# Design review: a minibinder for a Cysteiniphilum CENP-V/GFA domain

This site posed a mixed chemical problem: covering hydrophobic strands while satisfying the backbone groups and charges of the surrounding loops. The target was a CENP-V/GFA domain-containing protein from Cysteiniphilum, possibly a single domain of it, and the binder was a helical 69-residue miniprotein. All structures and binding effects came from computer modelling, and none was measured.

Target sequence: MNNTIYTASCLCGDIKINITAEPIAMLNCHCKDCQKWTGCAYEPAVAFNKSDIQLQGQVNFFDKTSDSGSVVSRGSCANCGGSIINKCTAFDHLYILYAGTIDSENFKHTPLAEIYTRSRMNDHCELENTPQYQGALQR

Starting binder: SIFDKFKNIKDRVVMQILILVFPLGDPDEEDYEDAIKYLEEEKNEENKEDVEEAIEILKEILEEVKKRQ

Computed backbone of the complex, before any changes:
């Protein structure tokens, strides 16, 4: 769109995302679901207002219901399978992207916090100068 | 759903606290209690309506979580 400040994409390029505003929040999530979803030590999450995101391409969603009744939907590219987007029903005006999918060289992932650090992989260190929470907000 | 009530929240700090709780993990009772504490600590004259609404919503969700125990 005319006000695009960042773009994001999947590995094959079929998913194309235009981003028109800075993220609301950035964080690193070490929970087991995020590890399984990404295949990485943690998820480098970047939260945007839905209204600031224009997504083109086909996404397959896998849904998982939390104890609160919120459904967390995790999306991958229908062609290459690359992890691209989260959304959830508890906070449905947000899309979560992952820092590694953002193409723009001027984007910087600066997490507010690391969460679910009780599940951090043993060989991974805390990010310096960043609040650490064992659960979502548990210290 | 009860989650629809979050659509009225506009304050950036309140939004950031809620983002830590909801989108990624599966928060437990302590997470909701700590979120309420953080919101109380961040309350000011500019955000008090958003803080009070967020706390009310979190308390309702916490009661639902407790019923499932």
């Amino acid at each position: 769109m005319n006000n695009t400040i960042y773009t994001a994409s999947c590995l094959c390029g079929d998913i194309k995302i235009n981003i028109t505003a800075e993220p609301i929040a950035m964080l690193n999530c070490h929970c087991k679901d995020c590890q399984k979803w990404t295949g990485c030590a943690y998820e480098p999450a970047v939260a945007f207002n839905k209204s600031d995101i224009q997504l083109q391409g086909q996404v397959n969603f896998f849904d998982k219901t939390s104890d609160s009744g919120s459904v967390v939907s995790r999306g991958s590219c229908a062609n290459c399978g690359g992890s691209i987007i989260n959304k959830c029903t508890a906070f449905d005006h947000l899309y979560i992207l992952y820092a590694g999918t953002i193409d723009s060289e001027n984007f910087k992932h600066t997490p507010l916090a690391e969460i679910y650090t009780r599940s951090r992989m043993n060989d991974h260190c805390e990010l310096e100068n960043t609040p650490q929470y064992q659960g979502a907000l548990q210290r | 759903s009860i989650f629809d009530k979050f659509k009225n929240i506009k304050d950036r700090v309140v939004m950031q606290i809620l983002i830590l709780v909801f989108p990624l993990g599966d928060p437990d009772e302590e997470d909701y209690e700590d979120a309420i504490k953080y919101l109380e600590e961040e309350k000011n004259e500019e955000n008090k309506e958003d803080v009070e609404e967020a706390i009310e919503i979190l308390k309702e969700i916490l009661e639902e979580v407790k019923k499932r125990q």

Each candidate made substitutions in the working design, the best binder up to that point.

## Candidate 1: D4->Q/I19->H

Binder D4, in helix 1, lay near the like-charged target D92, while I19 in helix 2 nestled among target I24, A25, A47, F91 and L94. Computed binding went down sharply. No reliable pose emerged; a polar ring probably suited that hydrophobic patch poorly, although neither substitution was tested alone.

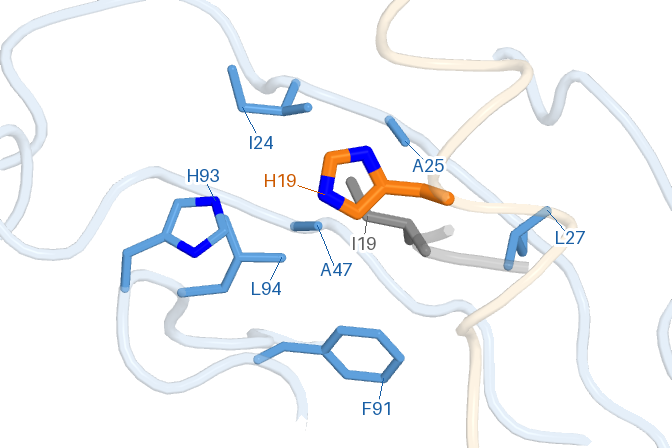
I19->H is shown with the old side chain gray, the new one orange, and target residues including I24, F91 and L94 blue. In every panel, a dashed line is a polar contact in that particular model; some don't hold up in repeat predictions, and the text doesn't count them.

## Candidate 2: D26->Q/D31->M

In the binder's loop, D26 touched target S66 and hydrogen-bonded to target Y116 and the D67 backbone. Binder D31, in helix 3, bonded to target Q138 and the A136 and L137 backbone. The pair was predicted to diminish binding greatly. The pose became uncertain, perhaps because methionine could not replace aspartate's hydrogen bonds.

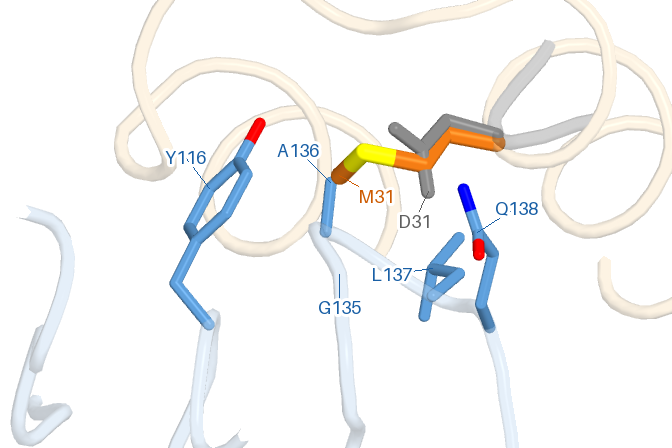
D31->M is overlaid on the earlier pose beside target A136, L137 and Q138.

## Candidate 3: Q16->N/F22->L

In binder helix 2, Q16 hydrogen-bonded to the target I24 backbone and F22 rested on target A90. The modelled interface deteriorated severely, leaving no dependable placement. Both smaller side chains may have fallen short of their partners.

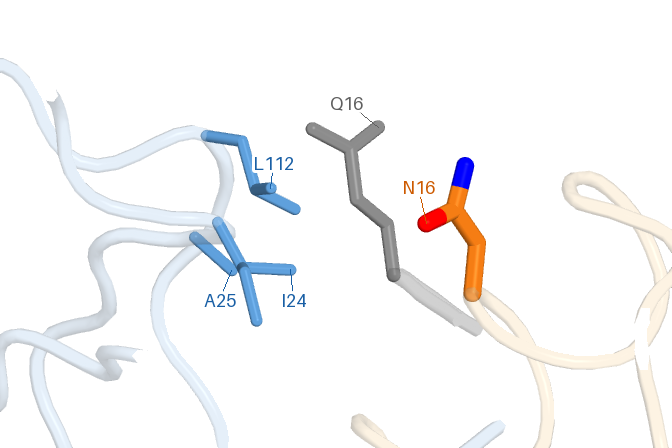
Q16->N is shown with target I24, A25 and L112.

## Candidate 4: I19->N/D31->E

Binder I19 occupied the patch around target A47, and D31 held the target loop at A136 to Q138. These substitutions were expected to hurt badly. With no trustworthy pose, a buried amide and an overlong carboxylate were only plausible explanations.

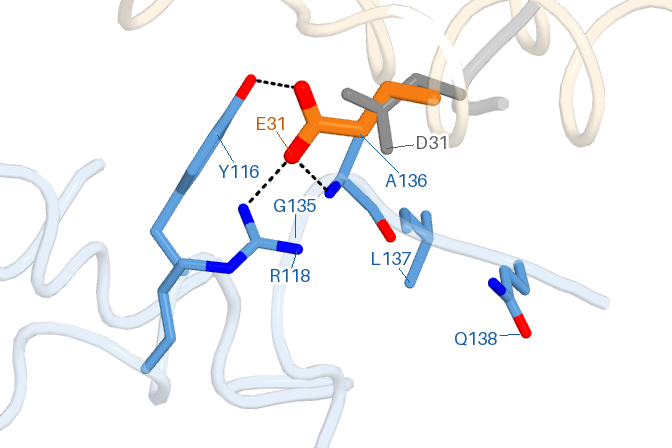
D31->E appears beside target A136, L137 and Q138.

## Candidate 5: D26->N/Y38->E

Binder D26 sat close to the negative charge of target D67, while Y38 in helix 3 hydrogen-bonded to target Y133 and touched target L137. Computed binding went up, and both substitutions entered the working design. Binder N26 kept its bond to the target D67 backbone and added one to that side chain, and binder E38 formed a salt bridge with target R139. Relieved repulsion, the new charge pair or both probably accounted for the gain.

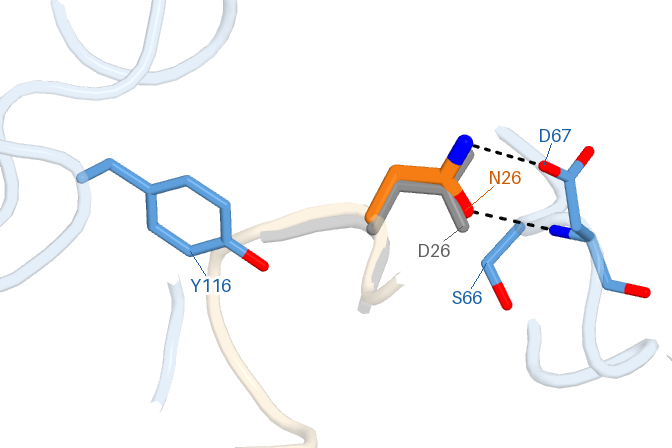
D26->N is shown with target S66, D67 and Y116.

## Candidate 6: F3->Q/Q16->F

Binder F3, in helix 1, covered target G69, S70, T89 and A90, and Q16 contacted target I24 and L112. The pair was predicted to diminish binding. Binder Q3 reached only target T89; F16 met target A25 and L112 without the hydrogen bond to target I24, and binder R12 lost its bonds to the target backbone. Reduced packing and lost polar anchoring may both have mattered.

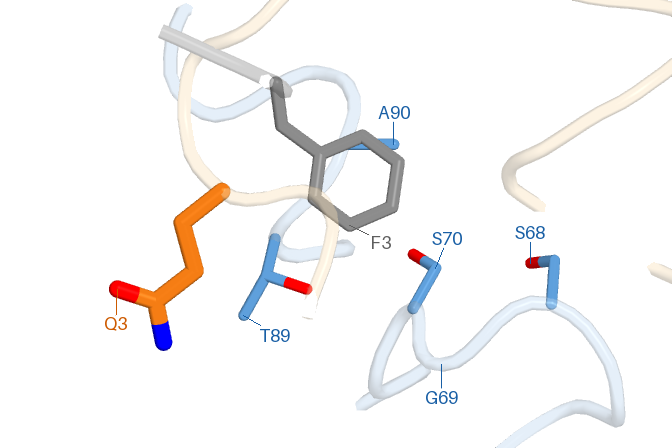
F3->Q appears with target G69, S70, T89 and A90.

## Candidate 7: D28->E/V65->I

Binder loop residue D28 hydrogen-bonded to target Q138, and V65 in helix 4 grazed target D67 and S68. Computed binding stayed about level, so neither substitution was kept. Binder E28 added a salt bridge to target R118, while I65 made no lasting contact. The bridge may have been too exposed to contribute much.

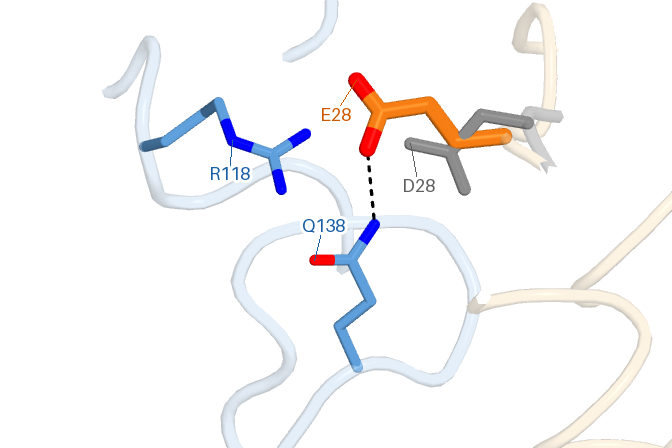
D28->E is shown with target R118 and Q138.

## Candidate 8: Q16->W/F22->W

Binder Q16 bonded to the target I24 backbone, and F22 lay against target A90. Computed binding dropped steeply. Binder W16 touched only target L112, W22 met target I96, and binder M15 and I19 both left target I24. The bulky rings probably displaced helix 2.

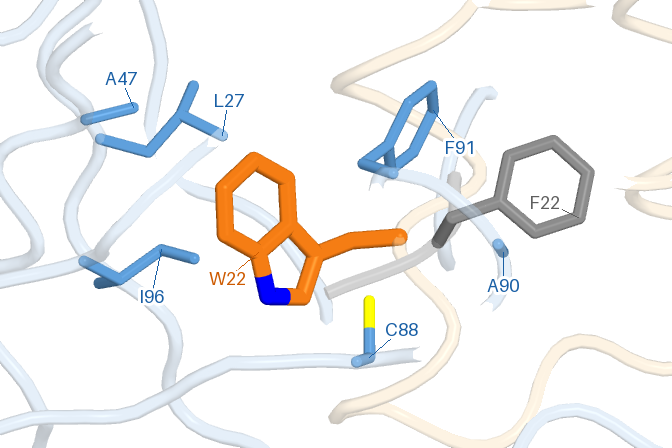
F22->W appears among target A90, F91 and I96.

## Candidate 9: L20->M/E30->K

Binder L20, in helix 2, contacted target L112 and L137, and E30 in helix 3 leaned on target Q138. The modelled interface improved, and both substitutions were carried forward. Binder M20 additionally reached target L27 and Y133, while K30 still touched target Q138. Flexible methionine plausibly filled the hydrophobic space better, though the charge reversal could also have helped.

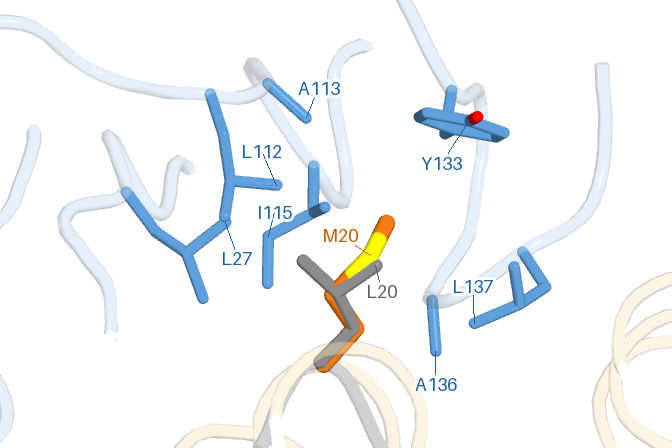
L20->M is shown with target L27, L112, Y133 and L137.

## Candidate 10: F3->W/P23->E

Binder F3 spanned target S68 to S70, T89 and A90. Binder P23, in the loop, touched target C88 and I96 and bonded through its backbone to target N86. The pair was expected to hurt considerably. Binder W3 lost target G69 and T89, and E23 lay against target F91 and I96, probably an unfavorable setting for a charge.

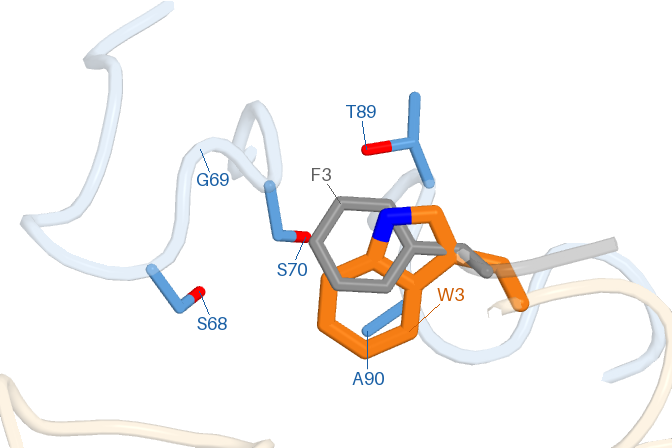
F3->W appears with target S68, S70, T89 and A90.

## Candidate 11: F6->M/I61->V

Binder F6, in helix 1, rested on target F91, and I61 in helix 4 on target S68. These substitutions were predicted to boost binding and joined the working design. Both residues kept their partners, and binder P27 gained target A136 while some contacts elsewhere disappeared. The contacts did not clearly explain the improvement.

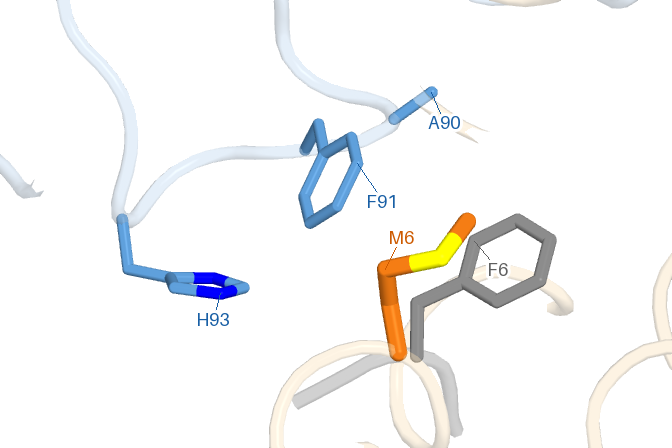
F6->M is shown with target A90, F91 and H93.

## Candidate 12: L18->G/F22->Y

In binder helix 2, L18 touched target F91 and F22 touched target A90. The modelled interface deteriorated greatly, and the binder could not be placed reliably. Glycine may have removed packing and loosened the helix, or the tyrosine hydroxyl may have fitted poorly.

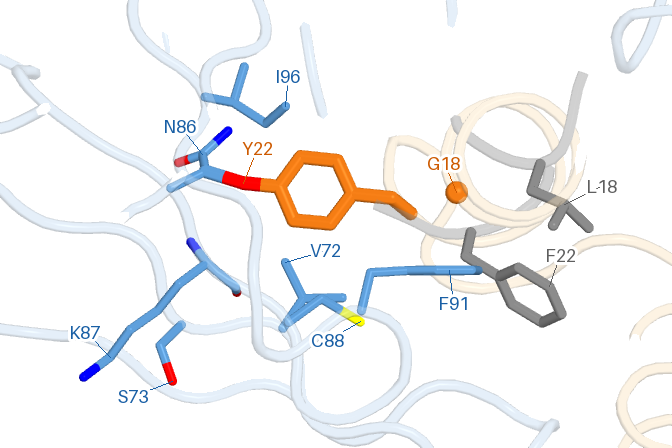
L18->G/F22->Y appears with target N86, C88, F91 and I96.

## Candidate 13: P23->Y/Y32->W

Binder P23 sat on target I96, while Y32 in helix 3 only brushed target S68. Computed binding fell far below that of the working design. No convincing pose remained, possibly because the loop needed proline's compact, rigid shape.

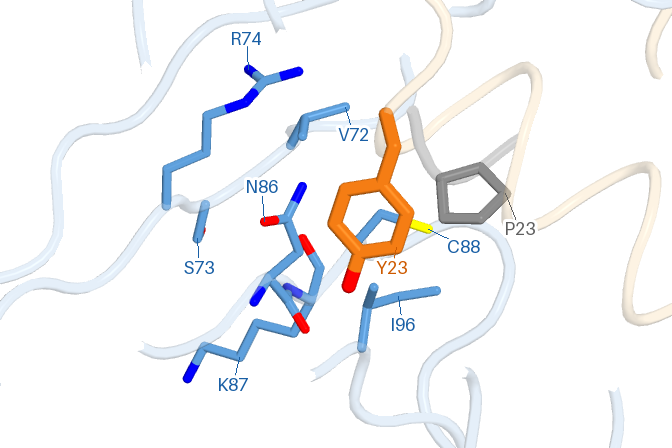
P23->Y is overlaid on the earlier pose near target N86, C88 and I96.

## Candidate 14: L24->M/D34->L

Binder loop residue L24 fitted against target C29, C34, A45 and I96, and D34 in helix 3 met target L137 and Q138. The pair was predicted to diminish binding substantially. Binder M24 kept the backbone bond to target R74 but shifted to target V72 and N86, and L34 scarcely reached target Q138. Lost packing at either position could have been responsible.

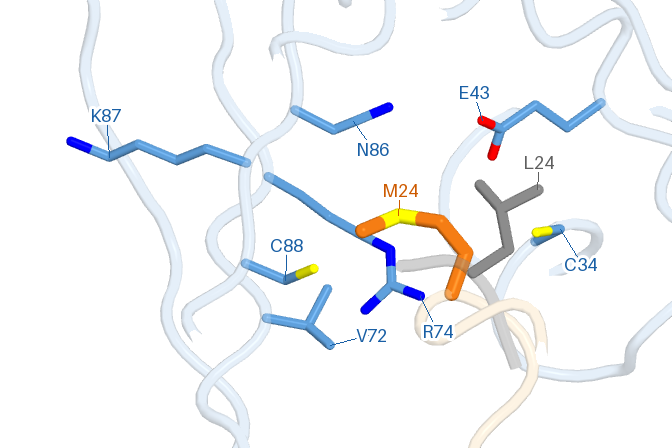
L24->M is shown with target C34, V72, R74 and N86.

## Candidate 15: R12->Y/P27->M

Binder R12, in helix 2, hydrogen-bonded to the backbone of target P23 and I24, and binder loop residue P27 touched target A136. Computed binding went down heavily, with no credible pose. Tyrosine probably could not reproduce arginine's bonds, and methionine may have slackened the loop.

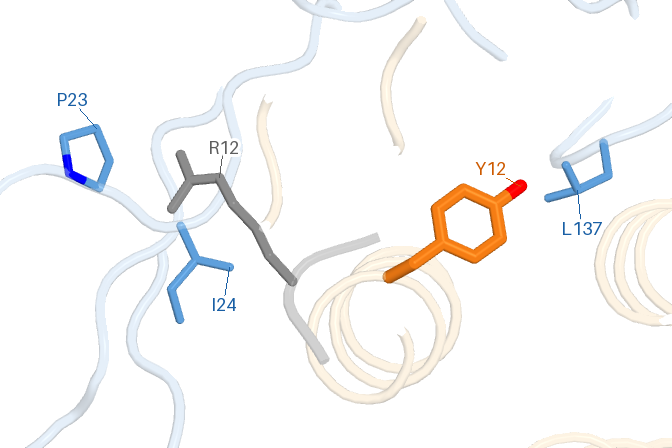
R12->Y is overlaid on the earlier pose with target P23, I24 and L137.

## Candidate 16: I17->W/P27->I

Binder I17, in helix 2, made glancing contact with target L137, while P27 lay on target A136. The substitutions were expected to hurt severely. The placement was unresolved, so crowding by tryptophan and loss of proline's rigidity remained conjectures.

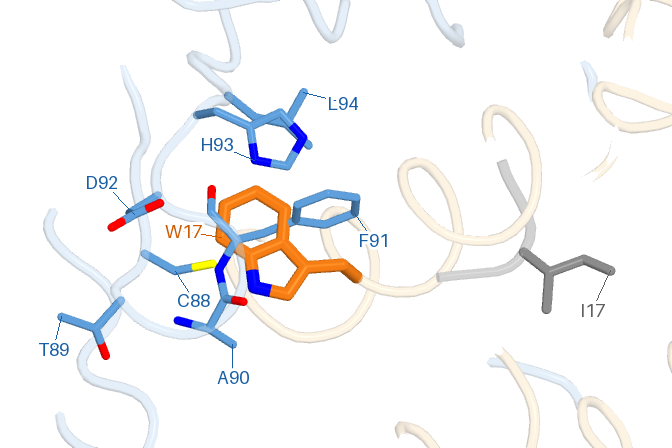
I17->W is overlaid on the earlier pose with target A90, F91, H93 and L94.

## Candidate 17: P23->N/N26->L

Binder P23 contacted target I96, and N26 hydrogen-bonded to target D67 and Y116. The modelled interface deteriorated drastically and gave no assured pose. Leucine could not make asparagine's side-chain bonds, and removing proline may again have disturbed the loop.

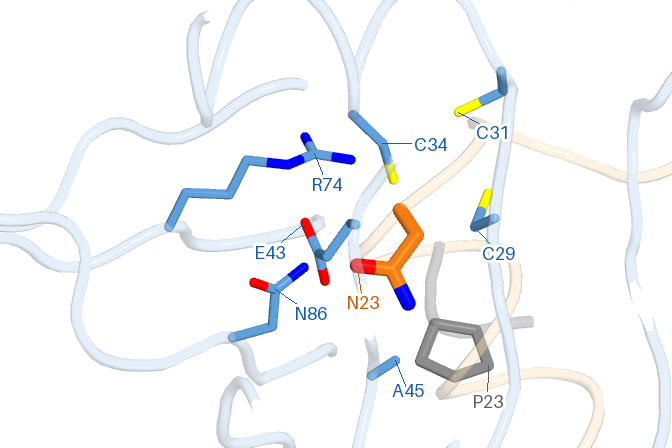
P23->N appears with target C29, C34, R74 and N86.

## The final design

Candidate 11 was the best overall, with computed binding far above the start and a confidently predicted interface. It carried F6->M/L20->M/D26->N/E30->K/Y38->E/I61->V.

Final binder: SIFDKMKNIKDRVVMQILIMVFPLGNPDEKDYEDAIKELEEEKNEENKEDVEEAIEILKEVLEEVKKRQ

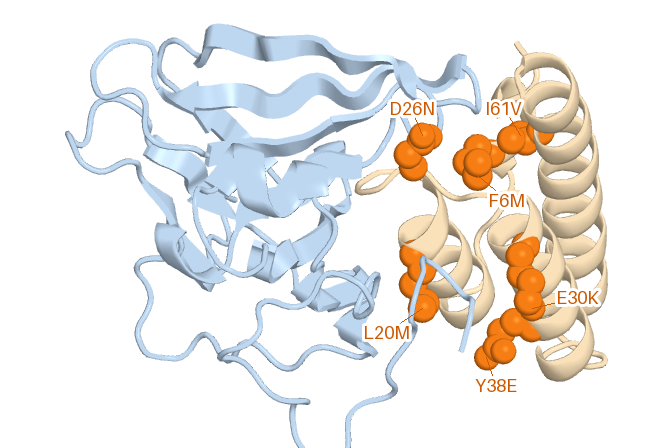
The final complex is shown with the target pale blue, the binder pale orange and the substituted side chains as orange spheres.

## What the predictions favored

Because substitutions came in pairs, every single-position preference was an inference. The predictions favored a hydrophobic center: binder M6, M15, L18 and I19 around target F91, methionine at binder position 20 reaching target L27 and Y133, and leucine at 24 against target C29 and C34. Phenylalanine at binder positions 3 and 22 and proline at 23 and 27 fared better than any candidate replacing them.

Around that center, they favored polar side chains of matching length and charge: binder R12 and Q16 on the target backbone near I24, binder D31 on the target loop at A136 to Q138, neutral asparagine at 26 beside target D67, and an acid at 38 facing target R139. They argued against polar residues at binder position 19, bulky aromatics replacing backbone-binding side chains, and removal of the loop prolines.